The target was the small subunit of exodeoxyribonuclease 7, a bacterial enzyme that degrades single-stranded DNA.

Target sequence: MAEKKNLSFEEALEKLEASAECLKSDQISLEEALKSFEKGIEYYNKCSSILNNAKQKIEVYSKE

Starting binder, a nanobody: QVQLVESGGGLVQPGGSLRLSCAASGFTSIIDAMGWYRQAPGKQRELVARFDVFGRKSYADSVKGRFTISGDNAKNTVYLQMNSLKPEDTAVYYCNAEASDPYTYTEADYYWGQGTQVTVSS

This is the structural model for those sequences.
Amino acid sequence: MAEKKNLSFEEALEKLEASAECLKSDQISLEEALKSFEKGIEYYNKCSSILNNAKQKIEVYSKE
Amino acid sequence: QVQLVESGGGLVQPGGSLRLSCAASGFTSIIDAMGWYRQAPGKQRELVARFDVFGRKSYADSVKGRFTISGDNAKNTVYLQMNSLKPEDTAVYYCNAEASDPYTYTEADYYWGQGTQVTVSS
């Protein structure tokens, strides 16, 4: 049974940064690199979505 | 159907060793992290060890130097080698997996095994 956990911007950003550090390693296999890269893209999209929602909210307020 | 299957628990004397295994199946996305939590009677569940998709490992202070987590990427399997066991390590040990859908930005799914009993008794 799955349990839901909220993911904050700070948590998503930390995981994105971890993906980048993993990909800089010269000790990972191709399979490990591909998994890390795919998860990095996922966390980038999470960060981007959170920022876009906040940016849109600010734009609404500034046009009033 | 997502499943986490633990094995390797049991009764052991202080100073002994056990090796826990957990196999994950039914996941349709890459698992972000797997690990072990434990819960003794009357206590809250606590993190013991965690191994993430980026190869990072973390441990509770109480088990550092005695427990080692490792993983097998090909089988979605995580292991916990428990050495120098103490009576205070007695608990139910739960396998945990964290995964998230790329379209659900604010949440992650936590999956739990049914637990395996570890008892350290003199």

The site combined a lysine-rich helical surface, including target K15, K39 and K46, with the target's N-terminal strand. Numbering is sequential along each chain and follows no antibody scheme. All structures and changes in binding were computed, and none was confirmed by measurement.

## Variant 1

The mutations G55->H/Y110->D replaced a CDR2 glycine with no lasting contact and a CDR3 tyrosine that paired backbones with target E3 and lay against K5, hydrogen-bonding to it. The pair probably left the binder holding the target more tightly, and this variant became the baseline. H55 rested against target I28 and E32, while D110 found no stable partner. The added CDR2 surface may have helped, though neither mutation was tested alone.

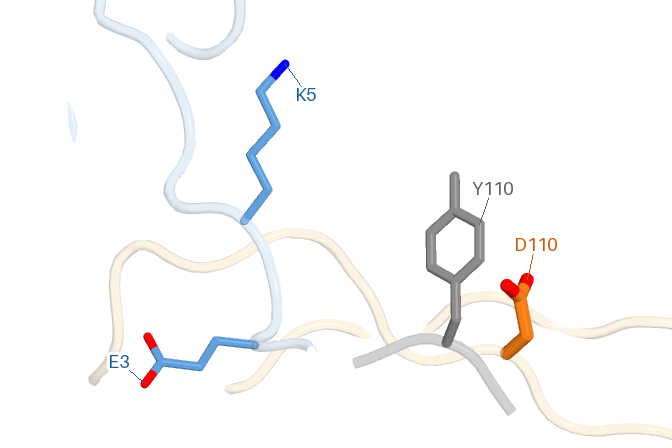
Y110->D beside target E3 and K5, with the old side chain gray, the new one orange and target residues blue. Each close-up shows one of several predicted models, with close polar atoms joined by dashes; the description keeps to bonds found in a majority of the models.

## Variant 2

In CDR2, F54 nestled among target K15, A18, S19, S36, K39 and Y43, while CDR3's Y105 touched target L7, K46 and S49. The predicted consequence of F54->L/Y105->Q for complex formation was a large loss. No reliable binding arrangement emerged; leucine may have been too small for the phenylalanine's place.

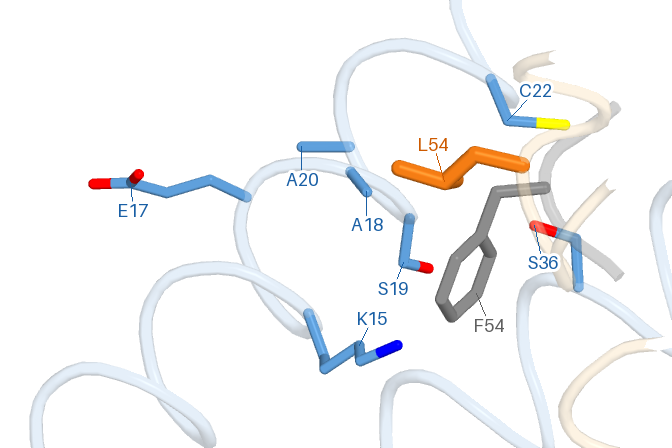
F54->L laid onto the baseline pose, near target K15, A18, S19 and S36.

## Variant 3

F54->S/S100->R changed the same phenylalanine and a CDR3 serine hydrogen-bonded to target K39. Modelled binding dropped sharply. The binder could not be placed with confidence, but lost aromatic packing and an arginine near target lysines were both plausible costs.

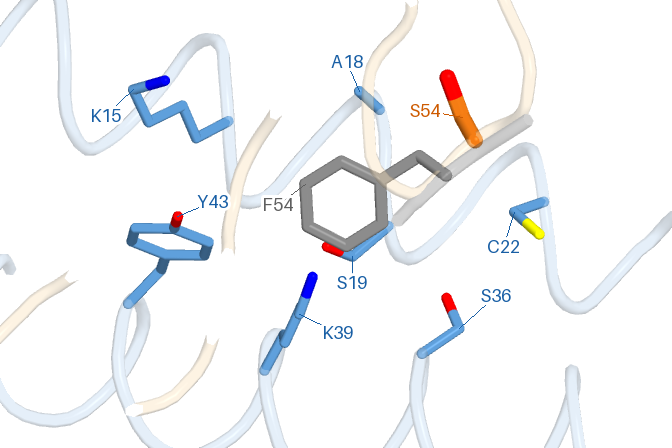
F54->S among target A18, S19, K39 and Y43.

## Variant 4

CDR1's I30 lay against target K35, E38 and K39, beside the patch occupied by binder F54. The I30->A/F54->N substitution reduced predicted affinity. The new contacts were uncertain, although both mutations removed nonpolar bulk that had presumably helped seat the binder.

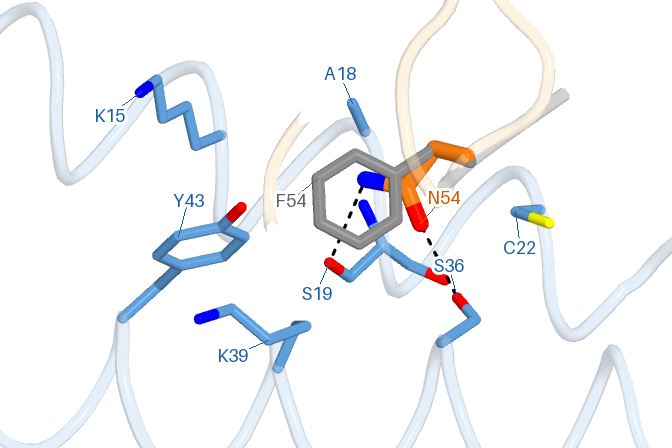
F54->N with target A18, C22, S36 and Y43.

## Variant 5

CDR2's R56 formed a salt bridge with target E14 and touched A18, close to the like charge of K15; binder S100 bonded to target K39. Under R56->W/S100->Q, computed affinity moved steeply downward. Without a dependable structure, the loss of charge pairing remained only a possible cause.

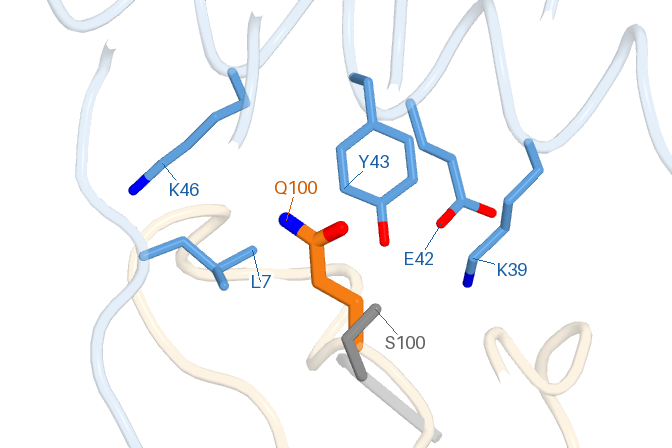
S100->Q near target K39, E42, Y43 and K46.

## Variant 6

In CDR1, I30 leaned on the helix carrying target K39, and D32 made a salt bridge to that lysine and a hydrogen bond to target Y43. CDR3's P102 touched target E42. I30->H/D32->F/P102->Y was likely a major setback. The complex was poorly defined, perhaps because the larger rings crowded it and phenylalanine could not replace the aspartate's polar bonds.

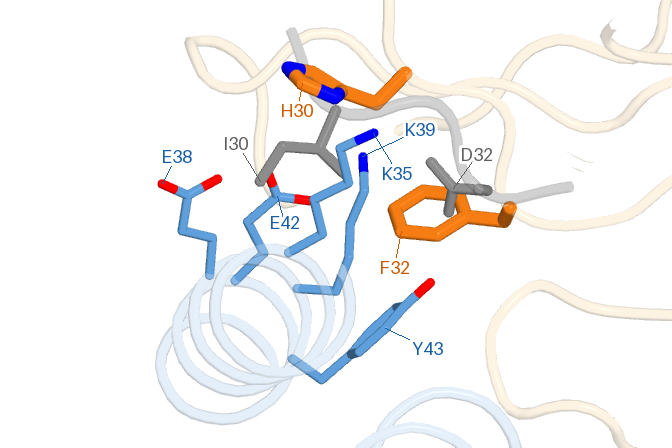
I30->H/D32->F beside target K35, E38, K39 and Y43.

## Variant 7

F54->Y/T106->N added a hydroxyl to the ring lodged between the target helices and replaced a CDR3 threonine bonded to target K4. The binder probably held the target far less tightly. No trustworthy pose was found; the hydroxyl may have fitted badly, but the asparagine could also have contributed.

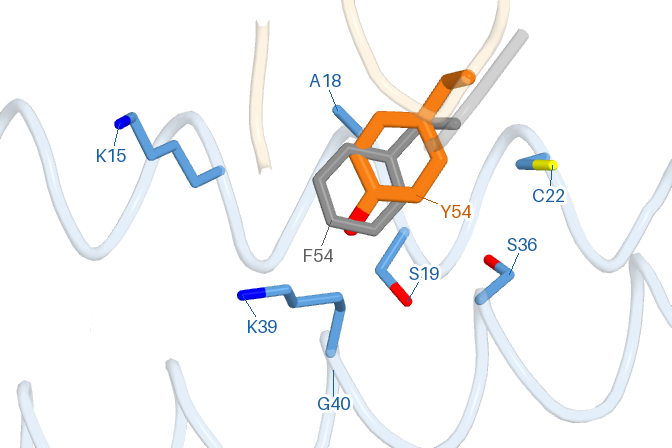
F54->Y among target A18, S19, S36 and G40.

## Variant 8

H55->Y/R56->A altered CDR2 neighbours, the first resting on target I28 and E32, the second paired with target E14. For complex formation, the expected result was a loss. The geometry remained unresolved, though alanine's inability to form the salt bridge offered one explanation.

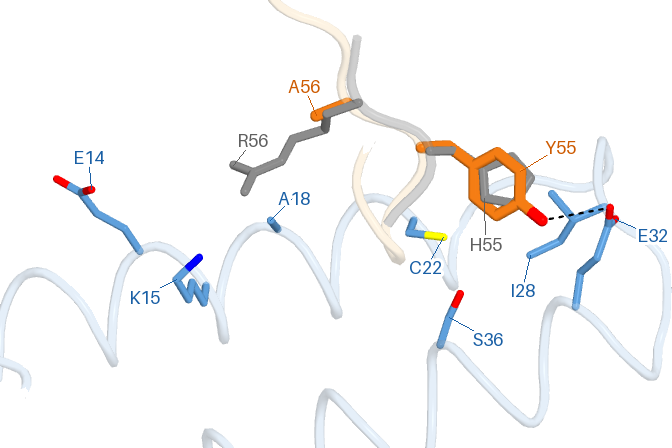
H55->Y/R56->A near target E14, A18, I28 and E32.

## Variant 9

R56->S/E107->Q removed that arginine and neutralized a CDR3 glutamate whose backbone bonded to target K4 and K5, with its charge near target E11. Predicted binding fell. S56 made no persistent contact, Q107 only leaned on target K5, and binder T106 let go of target K4. These losses apparently outweighed any relief from like charges.

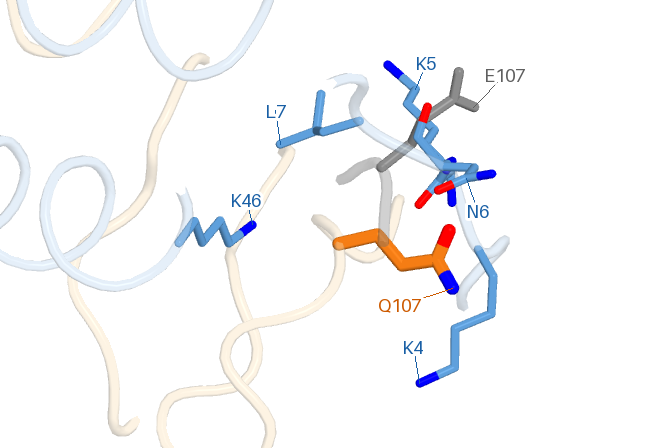
E107->Q beside target K4, K5 and K46.

## Variant 10

Within CDR3, the D101 backbone bonded to target K46, while T106 and D109 engaged target K4 through a hydrogen bond and a salt bridge, respectively. The D101->P/T106->D/D109->Y substitution enhanced predicted affinity and was carried forward. P101 kept the backbone bond, D106 paired backbones with target L7, and Y109 covered target A2 and K4. Binder E98 also gained a salt bridge to target K5. A stiffer loop better fitted to the strand could explain the joint effect.

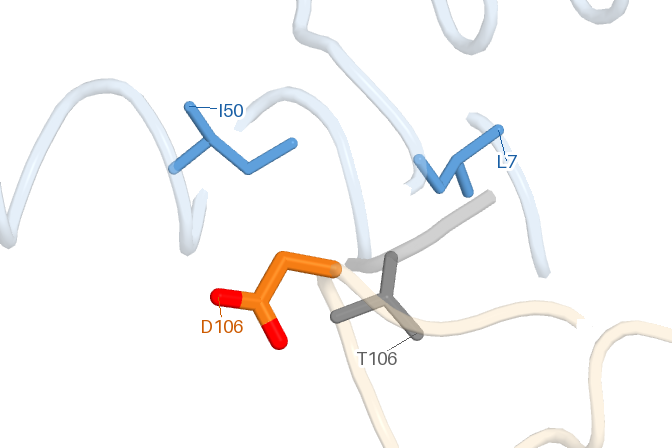
T106->D near target L7 and I50, with the old binder laid onto the new pose.

## Variant 11

The backbone of CDR3's T104 bonded to target K46, and neighbouring Y105 lay across target K46, S49 and I50. With T104->P/Y105->D, modelled affinity moved far downward. P104 only grazed target S49, D105 made a backbone bond to target K46, and binder P102 left target E42. Proline, which restricts the backbone and lacks an amide hydrogen, may have distorted this turn.

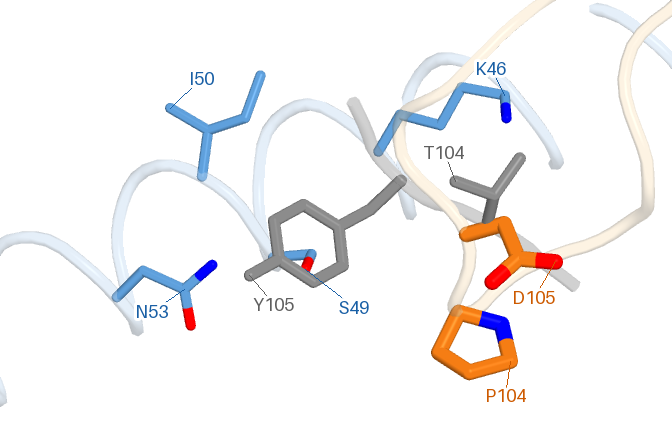
T104->P/Y105->D beside target K46, S49, I50 and N53.

## Variant 12

Further along CDR3, A108 touched target K5 and paired backbones with it, while Y111 rested on target A2. A108->G/Y111->T was likely a serious setback. G108 kept only the backbone bond, and T111 scarcely reached target M1 and A2, suggesting that strand pairing needed support from side chains.

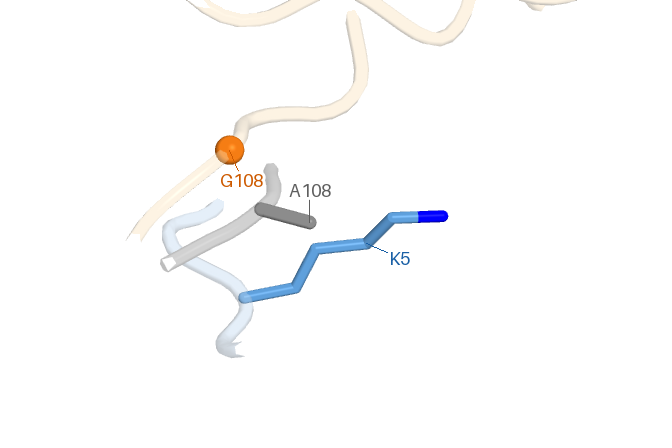
A108->G beside target K5.

## Variant 13

P102->S/Y105->F replaced the CDR3 proline against target E42 and took the hydroxyl from the tyrosine spanning target K46, S49 and I50. This probably left the binder much more loosely bound. S102 had no regular partner, F105 touched only target S49, and binder P101 and T104 lost their backbone bonds to target K46. The turn may have lost the shape that presented those bonds.

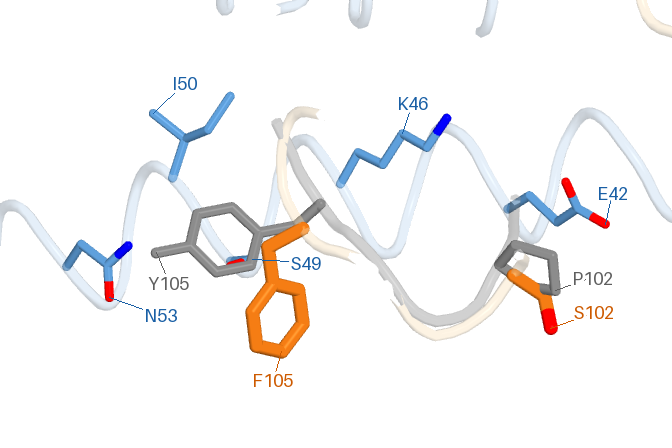
P102->S/Y105->F near target E42, K46 and S49.

## Variant 14

Y109->D/D110->Y restored two starting CDR3 residues. In the baseline, Y109 covered target A2 and K4, and D110 now had a backbone bond to target E3 and a salt bridge to K5. The computed effect on complex formation was a large loss. D109 formed a salt bridge with target K4 and Y110 bonded to target E3 and K5, so the contacts did not readily explain the size of the drop.

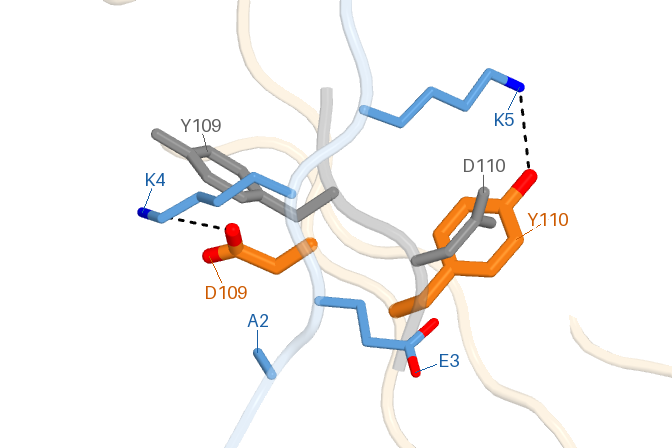
Y109->D/D110->Y along target A2, E3, K4 and K5.

## Variant 15

CDR1's I31 had no consistent contact, whereas CDR3's Y105 still lay on target K46, S49 and I50. Given I31->P/Y105->D, predicted binding rose, and the variant became the baseline. P31 merely brushed target K39. D105 bonded through its backbone to target K46 and S49 and also hydrogen-bonded to N53. Polar bonds may have compensated for the lost ring, or proline may have steadied CDR1. The same aspartate had appeared in variant 11, which cast suspicion on T104->P there.

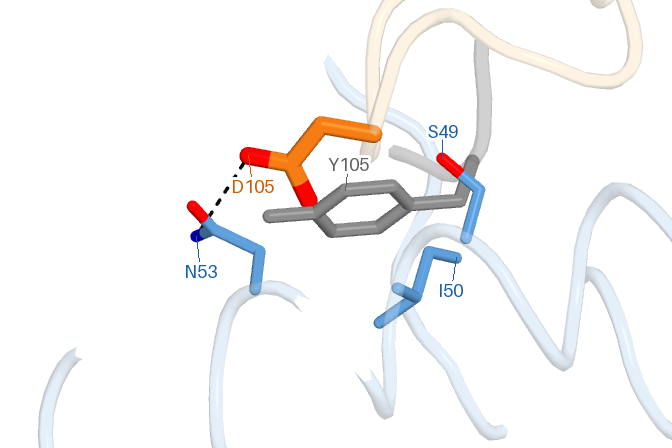
Y105->D near target S49, I50 and N53, with the old binder laid onto the new pose.

## Variant 16

In CDR3, T104 and the E107 backbone hydrogen-bonded to target K46, and E107 formed a salt bridge with target K4. The T104->P/E107->V substitution greatly reduced predicted affinity. P104 hardly met target K46, V107 touched target K4 without charge pairing, and binder P102 lost target E42 and N45. Proline again seemed ill suited here, though it was never tested alone.

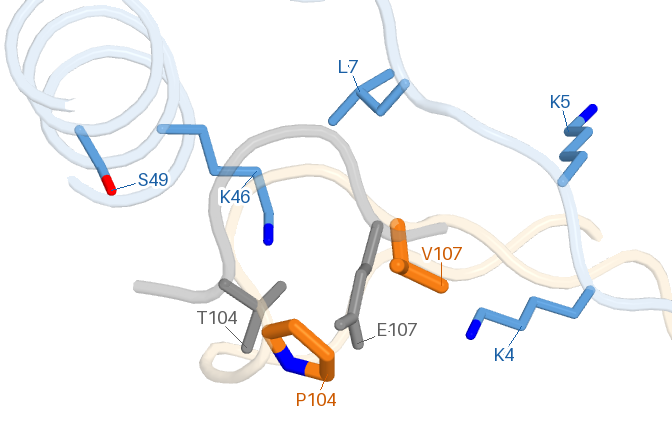
T104->P/E107->V near target K4, K46 and S49.

## The resulting design

Variant 15 was the best overall, carrying I31->P/G55->H/D101->P/Y105->D/T106->D/D109->Y/Y110->D. It was predicted to bind far better than the starting nanobody, with moderate confidence in the modelled interface.

Final sequence: QVQLVESGGGLVQPGGSLRLSCAASGFTSIPDAMGWYRQAPGKQRELVARFDVFHRKSYADSVKGRFTISGDNAKNTVYLQMNSLKPEDTAVYYCNAEASPPYTDDEAYDYWGQGTQVTVSS

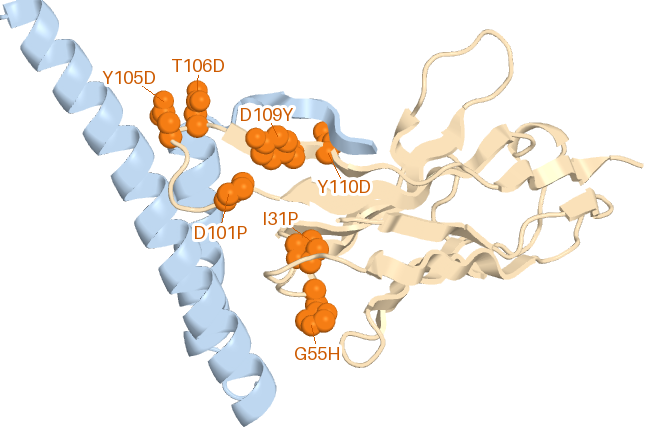
The final complex, with the target pale blue, the binder pale orange and mutated side chains as orange spheres.

The predictions favored a binder that engaged both the helices and the N-terminal strand, although grouped mutations left each position's role an inference. On the helices, they favored phenylalanine at binder position 54, flanked by polar partners: D32 for target K39 and Y43, H55 for target E32 and K35, and R56 for target E14. In CDR3, they favored a firm turn with polar residues, P101, P102, T104 and D105, around target K46 and N53. Along the strand, they favored backbone pairing through binder D106, A108 and D110, aromatic cover from Y109 and Y111, and acids facing target K4 and K5.

The changes to avoid were those seen only in variants with weaker predicted binding, chiefly replacing binder F54, R56, S100 or P102, placing proline at 104, neutralizing E107, and trimming A108 and Y111.